Substitutions in a minibinder against a Cytophagales DUF4286 protein

The surface that the binder covered was a β-sheet face and edge, with the neighboring loops and part of a helix, on a DUF4286 domain-containing protein from Cytophagales. None of these binders was made or assayed, so all structures and outcomes are predictions.

Target sequence: MILYNVTVAIEKTVEEDWKVWMRDIHIPEVMATGAFVEHKFFRVMKEEEESSSYSIQYFAENHSKLQTYLGQHAPGLQQKAGDAFPGKFAAFRTLLQEVE

Starting binder, 94 residues: DDDDDDDEASLSLPVKVYDEDGNLVVSQVIKAEGVKKNKVLYIEIDVGGKIEPVRVDANGNNSATIRLKEKVSKSVLEDFADQLKDFLKLMLTQ

A model of the two together, with the target as the first chain:
Amino acid sequence: MILYNVTVAIEKTVEEDWKVWMRDIHIPEVMATGAFVEHKFFRVMKEEEESSSYSIQYFAENHSKLQTYLGQHAPGLQQKAGDAFPGKFAAFRTLLQEVE
Amino acid sequence: DDDDDDDEASLSLPVKVYDEDGNLVVSQVIKAEGVKKNKVLYIEIDVGGKIEPVRVDANGNNSATIRLKEKVSKSVLEDFADQLKDFLKLMLTQ
Repeated sequence: MILYNVTVAIEKTVEEDWKVWMRDIHIPEVMATGAFVEHKFFRVMKEEEESSSYSIQYFAENHSKLQTYLGQHAPGLQQKAGDAFPGKFAAFRTLLQEVE
Repeated sequence: DDDDDDDEASLSLPVKVYDEDGNLVVSQVIKAEGVKKNKVLYIEIDVGGKIEPVRVDANGNNSATIRLKEKVSKSVLEDFADQLKDFLKLMLTQ
């Protein structure tokens, strides 16, 4: 199992709109690609004045499905996020392999 | 037996973010101690939809430079940098 983890810092002024968009639009579109079998959506338990941080975890069964997502789907989906919330977030993405 | 503690090293990663006018709006140095030798980590940084791949190498000089095309609030960028710092410390010291 491969974990595709996305950590997002989002402005509090748009956080509630962003959470709704993530749950109702973006995460469903990511899952609809067929690359991932599961997802989880967490808020980071840290208090900041103007920002909140989240972890969105997508679980892929193998490298082939993940590489197809990264090559064919990720650029368009990431562009949609940038268009929907321009200048409102910063994120980093990392790959983790499950330890057997 | 172990020769010494040089299996572990100190990592320094300067992170700089420039706004659309070329002004430096964030400058932080992420430090981690006890980083395992020869560890290399690949990260994708996305600030407001501008994506920059970053390679972090425990044995080499590192830097992450992001050039924005749109404004991002300073508080978001500072929170992002803190989260990245905590992640790098976790991943590189384990």

The binder's third strand paired with the target's sheet, with backbone hydrogen bonds from Glu44 and Asp46 to target Arg93 and Ala91, respectively. Its helix set Phe80, Leu84 and Phe87 against target Phe92 and began near an acidic patch formed by target Glu11, Glu48 and Glu50. All substitutions were in the binder. Each mutant was built from and compared with the best design so far, and only improvements were carried forward.

Lysine in place of Glu70, with alanine in place of Ser75, was predicted to be neutral. Lys70 lost the glutamate's hydrogen bond to the backbone of target Gly87 and only grazed target Pro86. Ala75 still lay against target Glu50 but had no hydroxyl to bond to it. Neither hydrogen bond seemed essential.

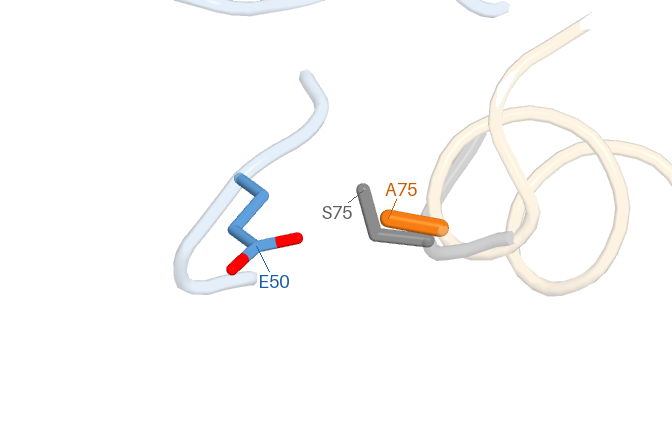
Alanine in place of binder Ser75 beside target Glu50, with the old side chain in gray, the new one in orange and the target in blue. Each close-up shows one of several predicted models, with close polar atoms joined by dashes; the text counts only contacts that most of the models share.

With glycine in place of Glu44, predicted affinity was lower. The glutamate had held target Arg93 through both a backbone hydrogen bond and a salt bridge. The mutant could not be placed reliably on the target, so any explanation is tentative, but glycine removes the charge and generally weakens a strand.

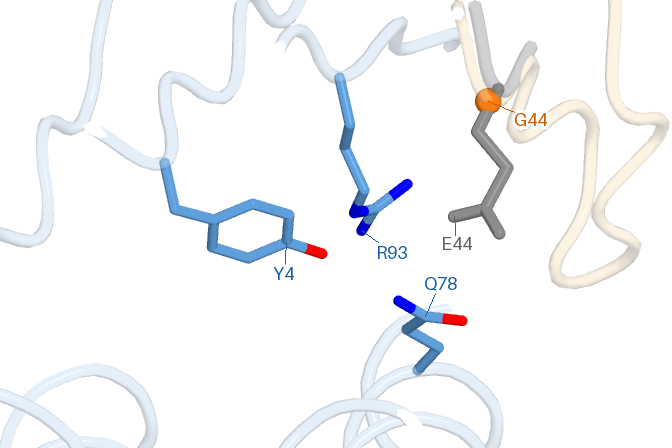
Glycine in place of binder Glu44, with target Tyr4, Gln78 and Arg93.

Aspartate in place of Tyr42 was predicted to be beneficial and was carried forward. Although this position lay in the pairing strand, neither side chain made lasting contact with the target, so the contacts did not explain the gain.

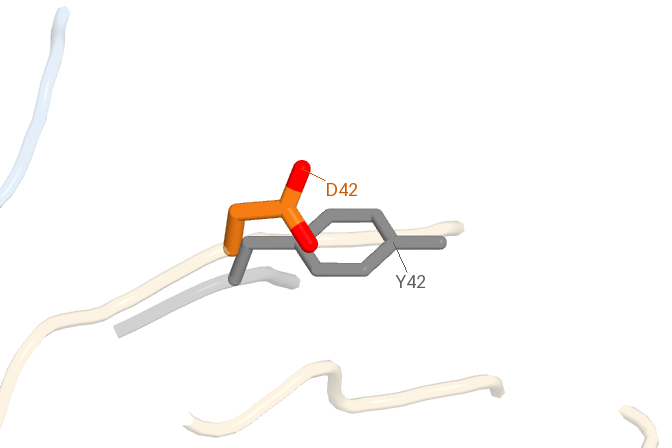
Aspartate in place of binder Tyr42, with no target residue near enough to show.

Lysines in place of both Glu70 and Ser73 lowered predicted affinity. In this loop before the helix, position 70 stayed against target Pro86 but left target Gly87, while position 73 remained against target Glu11. Binder Val76 also lost contact with target Ala90. The decline could not be assigned to either lysine alone.

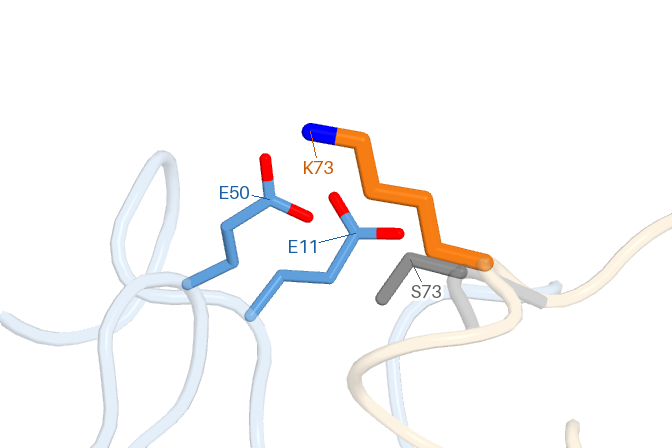
Lysine in place of binder Ser73, with target Glu11 and Glu50.

Phenylalanine in place of Val26, together with lysine in place of Ser73, gave much higher predicted affinity, and both were kept. Position 26, in the second strand, had no persistent target contact before or after. Lys73 rested on target Glu11 as the serine had, without a salt bridge. Binder Asp46 gained contact with target Phe89, while binder Val76 parted from target Ala90. These small shifts left the size of the gain unexplained.

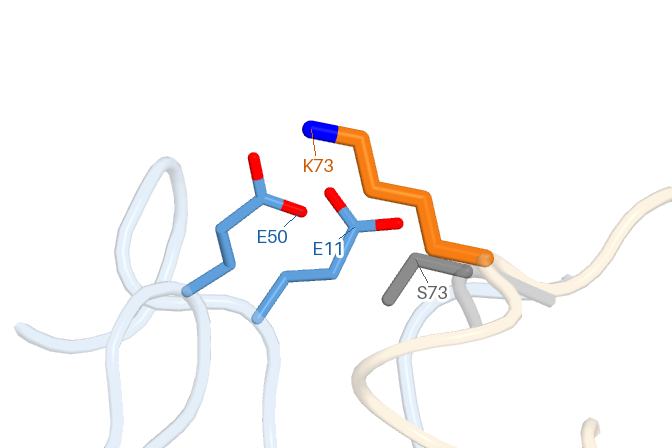
Lysine in place of binder Ser73, shown beside target Glu11 and Glu50.

Glutamine in place of Gly49 was predicted to be strongly deleterious. The loop glycine had brushed target Gly82 and Phe89, whereas the glutamine found no stable partner. Binder Glu44 lost a hydrogen bond to target Gln78 and its packing against target Arg93, and binder Asp46 came away from target Phe89. In this setting, the larger residue may have disturbed the adjoining strand.

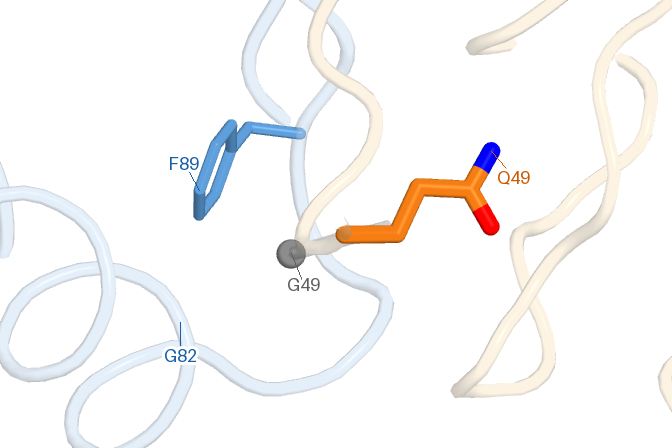
Glutamine in place of binder Gly49, with target Gly82 and Phe89.

Predicted affinity was lower with leucine in place of Phe87. From the helix, the aromatic ring had spanned target Phe92 and Thr94, but leucine reached only Phe92. A flat ring probably covered this part of the sheet better than a shorter, branched side chain.

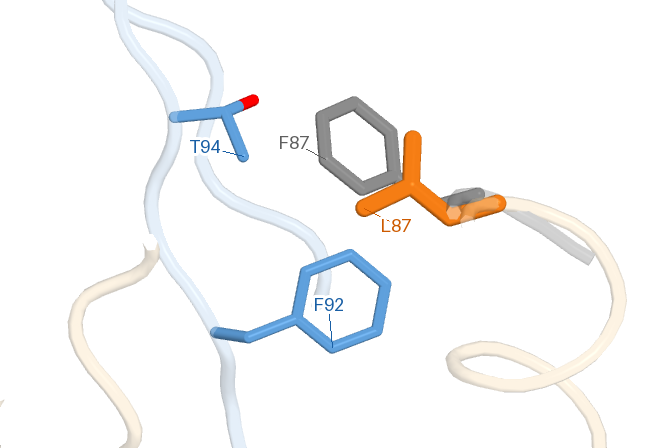
Leucine in place of binder Phe87, with target Phe92 and Thr94.

Lysine in place of Glu70, this time alone, was predicted to be neutral. Either side chain lay against target Pro86, which suggested that charge mattered little here. Lys73 was already present, so the earlier cost of the two lysines apparently depended on the rest of the sequence.

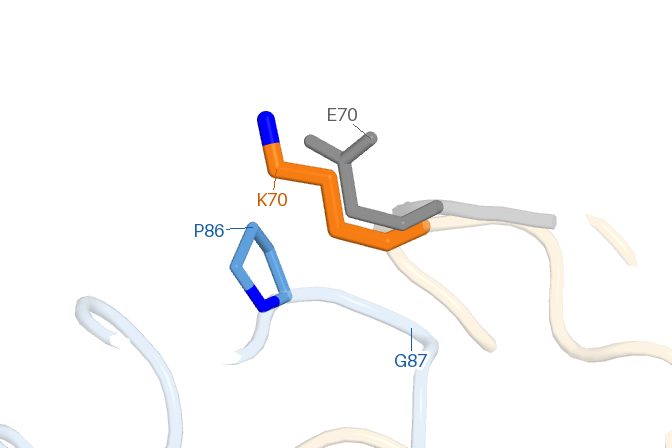
Lysine in place of binder Glu70, with target Pro86 and Gly87.

The mutant with tyrosine in place of Lys73 and aspartate in place of Ser75 had much lower predicted affinity. Tyr73 kept the contact with target Glu11. At position 75, the serine's hydrogen bond to target Glu50 gave way to two negative charges close together. Repulsion was a plausible cause, although the tyrosine's share was not separated.

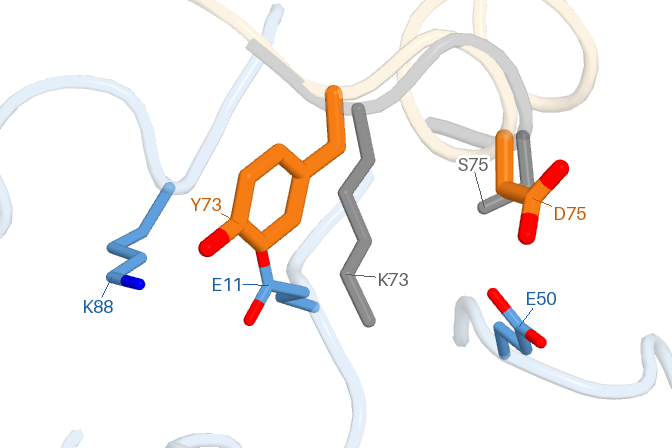
Tyrosine and aspartate in place of binder Lys73 and Ser75, with target Glu11, Glu50 and Lys88.

Threonine in place of Met91 left predicted affinity about the same. The methionine, near the end of the helix, had reached target Leu96, and the shorter threonine did not. This peripheral contact appeared to contribute little.

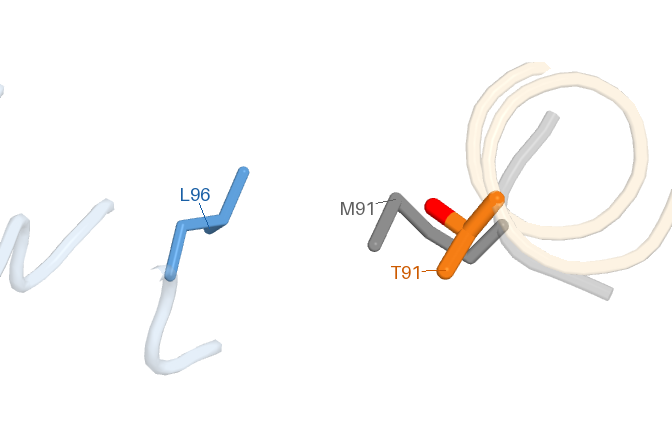
Threonine in place of binder Met91, with target Leu96.

Phenylalanine in place of Leu84 was predicted to be deleterious. Both residues met target Phe92, so the ring added no new partner, and binder Met91 lost touch with target Leu96. Since that contact had seemed dispensable, a likelier cause was extra bulk altering how the helix sat on the sheet.

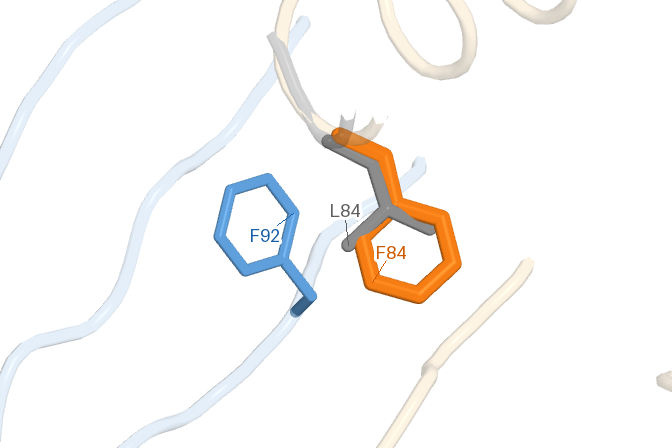
Phenylalanine in place of binder Leu84, with target Phe92.

Lysine in place of Asp46, combined with valine in place of Ile51, was predicted to be strongly deleterious. Lys46 kept the backbone pairing with target Ala91 and bonded to the backbone of target Gln78, but the salt bridge to target Arg93 was gone. The smaller Val51 only skimmed Gln78, and binder Gly48 lost its backbone hydrogen bond to target Phe89. Reversing a charge beside the arginine may have been costly, though neither substitution was examined alone.

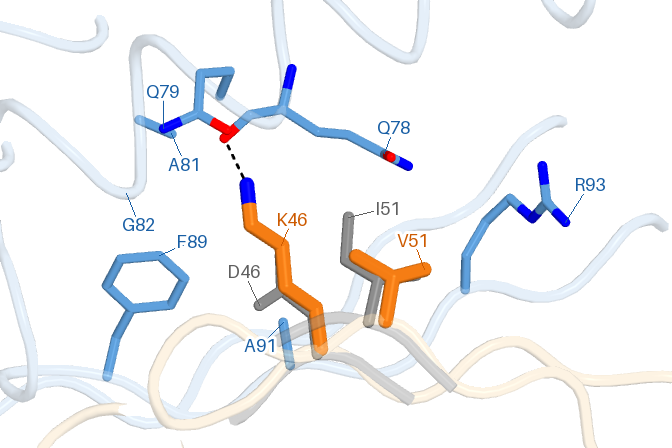
Lysine and valine in place of binder Asp46 and Ile51, with target residues including Gln78, Phe89, Ala91 and Arg93.

Alanine in place of Lys73 was predicted to be neutral. Even this small side chain maintained contact with target Glu11. The lysine's charge thus seemed unnecessary, hinting that binder Phe26 mattered more in the gain they had brought together.

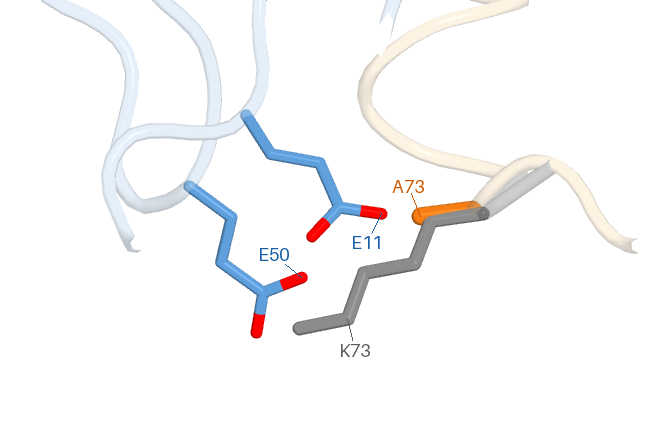
Alanine in place of binder Lys73, with target Glu11 and Glu50.

With histidine in place of Ile51, predicted affinity was lower. This fourth-strand position stayed against target Gln78 and gained a hydrogen bond to target Arg93, but binder Glu44 lost its bond to Gln78. The new bond may have come at the expense of a better existing arrangement.

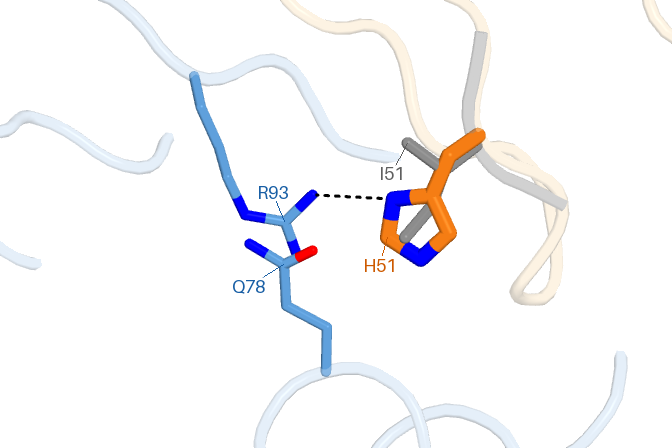
Histidine in place of binder Ile51, with target Gln78 and Arg93.

Glycine in place of Val72 lowered predicted affinity. The valine had nestled against target Gly87, which the glycine scarcely reached. Lost packing and a more flexible loop leading into the helix could both have contributed.

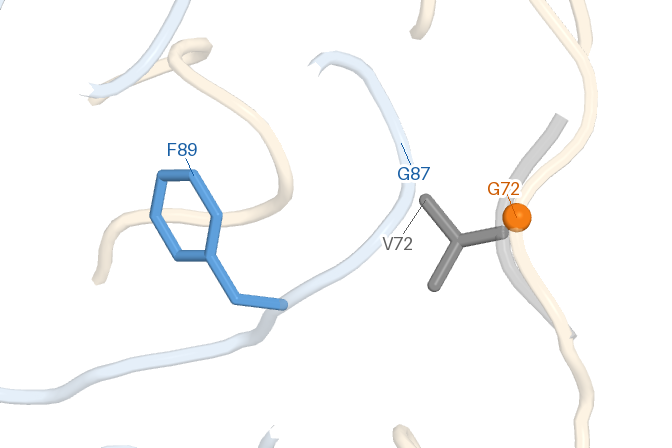
Glycine in place of binder Val72, with target Gly87 and Phe89.

Serine in place of Asp79 was predicted to be beneficial, and this mutant became the best design so far. The aspartate had hydrogen-bonded to target Ser51 and Ser53 while holding a negative charge near target Glu48. Serine gave up contact with target Ala9 but kept both bonds and added one to Glu48. Relief of repulsion between the helix and the acidic patch was the likely reason.

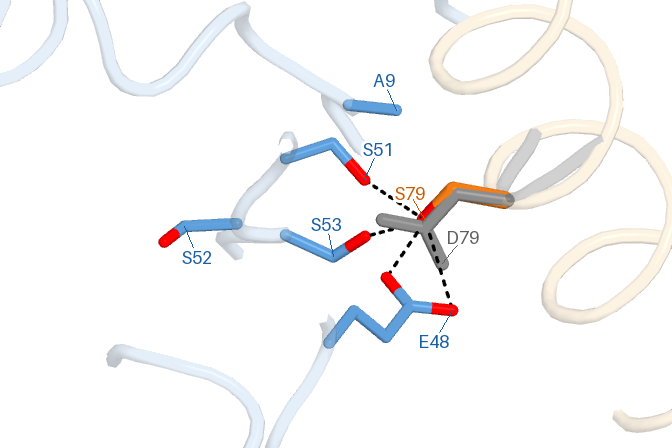
Serine in place of binder Asp79, with target Ala9, Glu48 and Ser51 to Ser53.

Leucine in place of Ile45, with asparagine in place of Ser79, made little difference to predicted affinity. Either residue at strand position 45 only grazed target Ala91 and Phe92. Asn79 bonded to target Ser51 and Ser53 and touched target Ala9, but lacked the bond to target Glu48. This fitted the idea that an uncharged polar group mattered more than that particular bond.

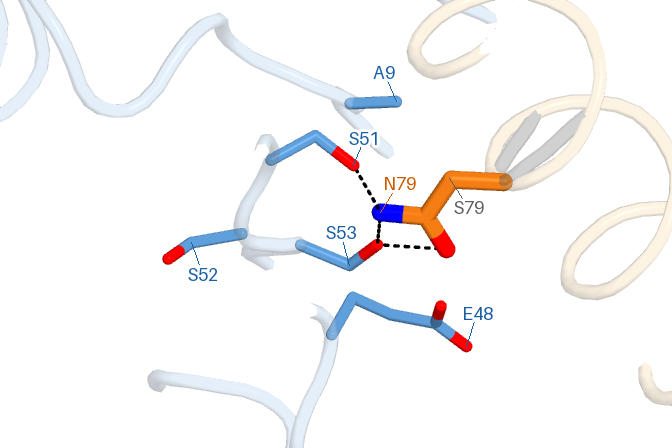
Asparagine in place of binder Ser79, with target Ala9, Glu48 and Ser51 to Ser53.

Glutamine in place of Gly49, together with histidine in place of Phe87, gave higher predicted affinity, and both were retained. His87 covered target Phe92 and Thr94 as the phenylalanine had and added a hydrogen bond to Thr94. Where the glycine had only brushed target Phe89, Gln49 lay against target Gly82 and bonded to its backbone. Binder Leu41 and Ile43 gained contacts with target Thr94 and Phe92, respectively, although binder Gly48 lost its backbone bond to Phe89. The same glutamine had been strongly deleterious alone, before Ser79 was present, but histidine was never examined alone, so the credit stayed with the pair.

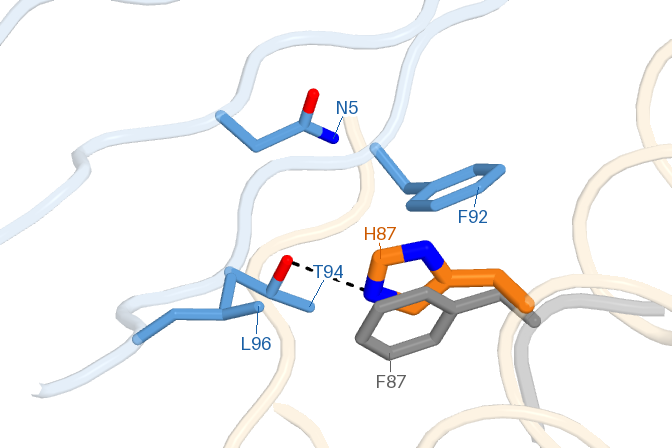
Histidine in place of binder Phe87, with target Asn5, Phe92, Thr94 and Leu96.

Glutamate in place of Asp5 was predicted to be neutral. The substitution preserved the charge of the binder's acidic N-terminal segment, and neither residue engaged the target consistently.

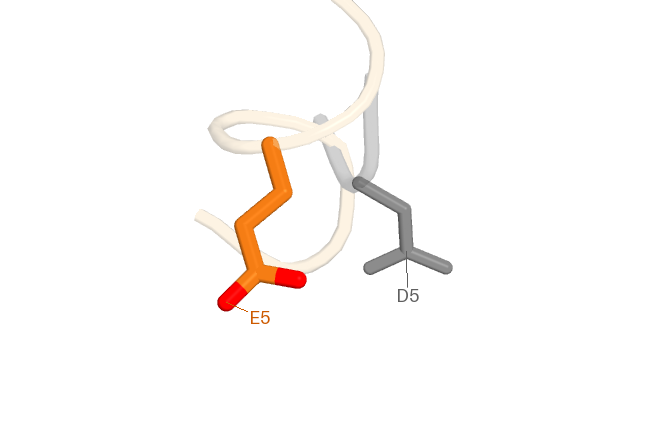
Glutamate in place of binder Asp5, with the old binder overlaid on the new pose and no target residue near enough to show.

The best design overall carried Phe26, Asp42, Gln49, Lys73, Ser79 and His87. Its predicted affinity was much higher than that of the starting binder, and its interface was modelled with confidence.

Final binder: DDDDDDDEASLSLPVKVYDEDGNLVFSQVIKAEGVKKNKVLDIEIDVGQKIEPVRVDANGNNSATIRLKEKVKKSVLESFADQLKDHLKLMLTQ

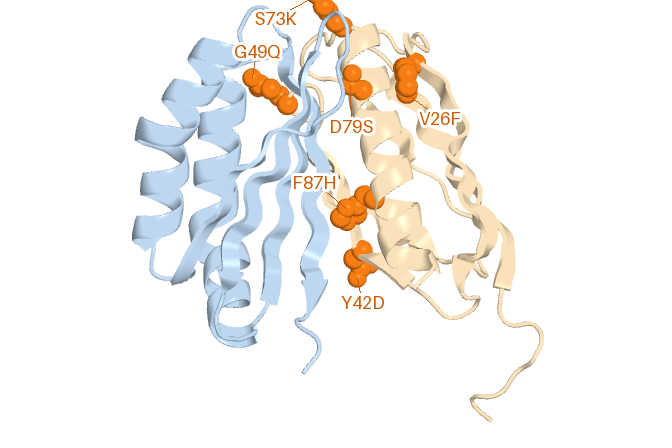
The whole final complex, with the target in pale blue, the binder in pale orange and the side chains that differ from the start as orange spheres.

The predictions favored a binder strand paired with the target's sheet edge, with acidic side chains at positions 44 and 46 meeting target Arg93. On the helix, they favored hydrophobic cover from Val76, Phe80 and Leu84 over target Ala90 and Phe92, although only Leu84 of these was varied. Binder position 87 did best with a ring spanning target Phe92 and Thr94. Facing the target's acidic loop, small uncharged residues suited binder positions 75 and 79, with a polar group at 79 to meet target Ser51 and Ser53. Binder Ile51 and Val72 were best left in place, whereas positions 70, 73 and 91 tolerated some change.

Within the binder, the predictions disfavored mutants with aspartate at 75 or 79, lysine at 46, glycine at 44 or 72, phenylalanine at 84 or leucine at 87, and they supported Gln49 only in a design that also carried Ser79 and His87. They also favored designs with Phe26 and Asp42, for reasons that direct contacts with the target did not reveal.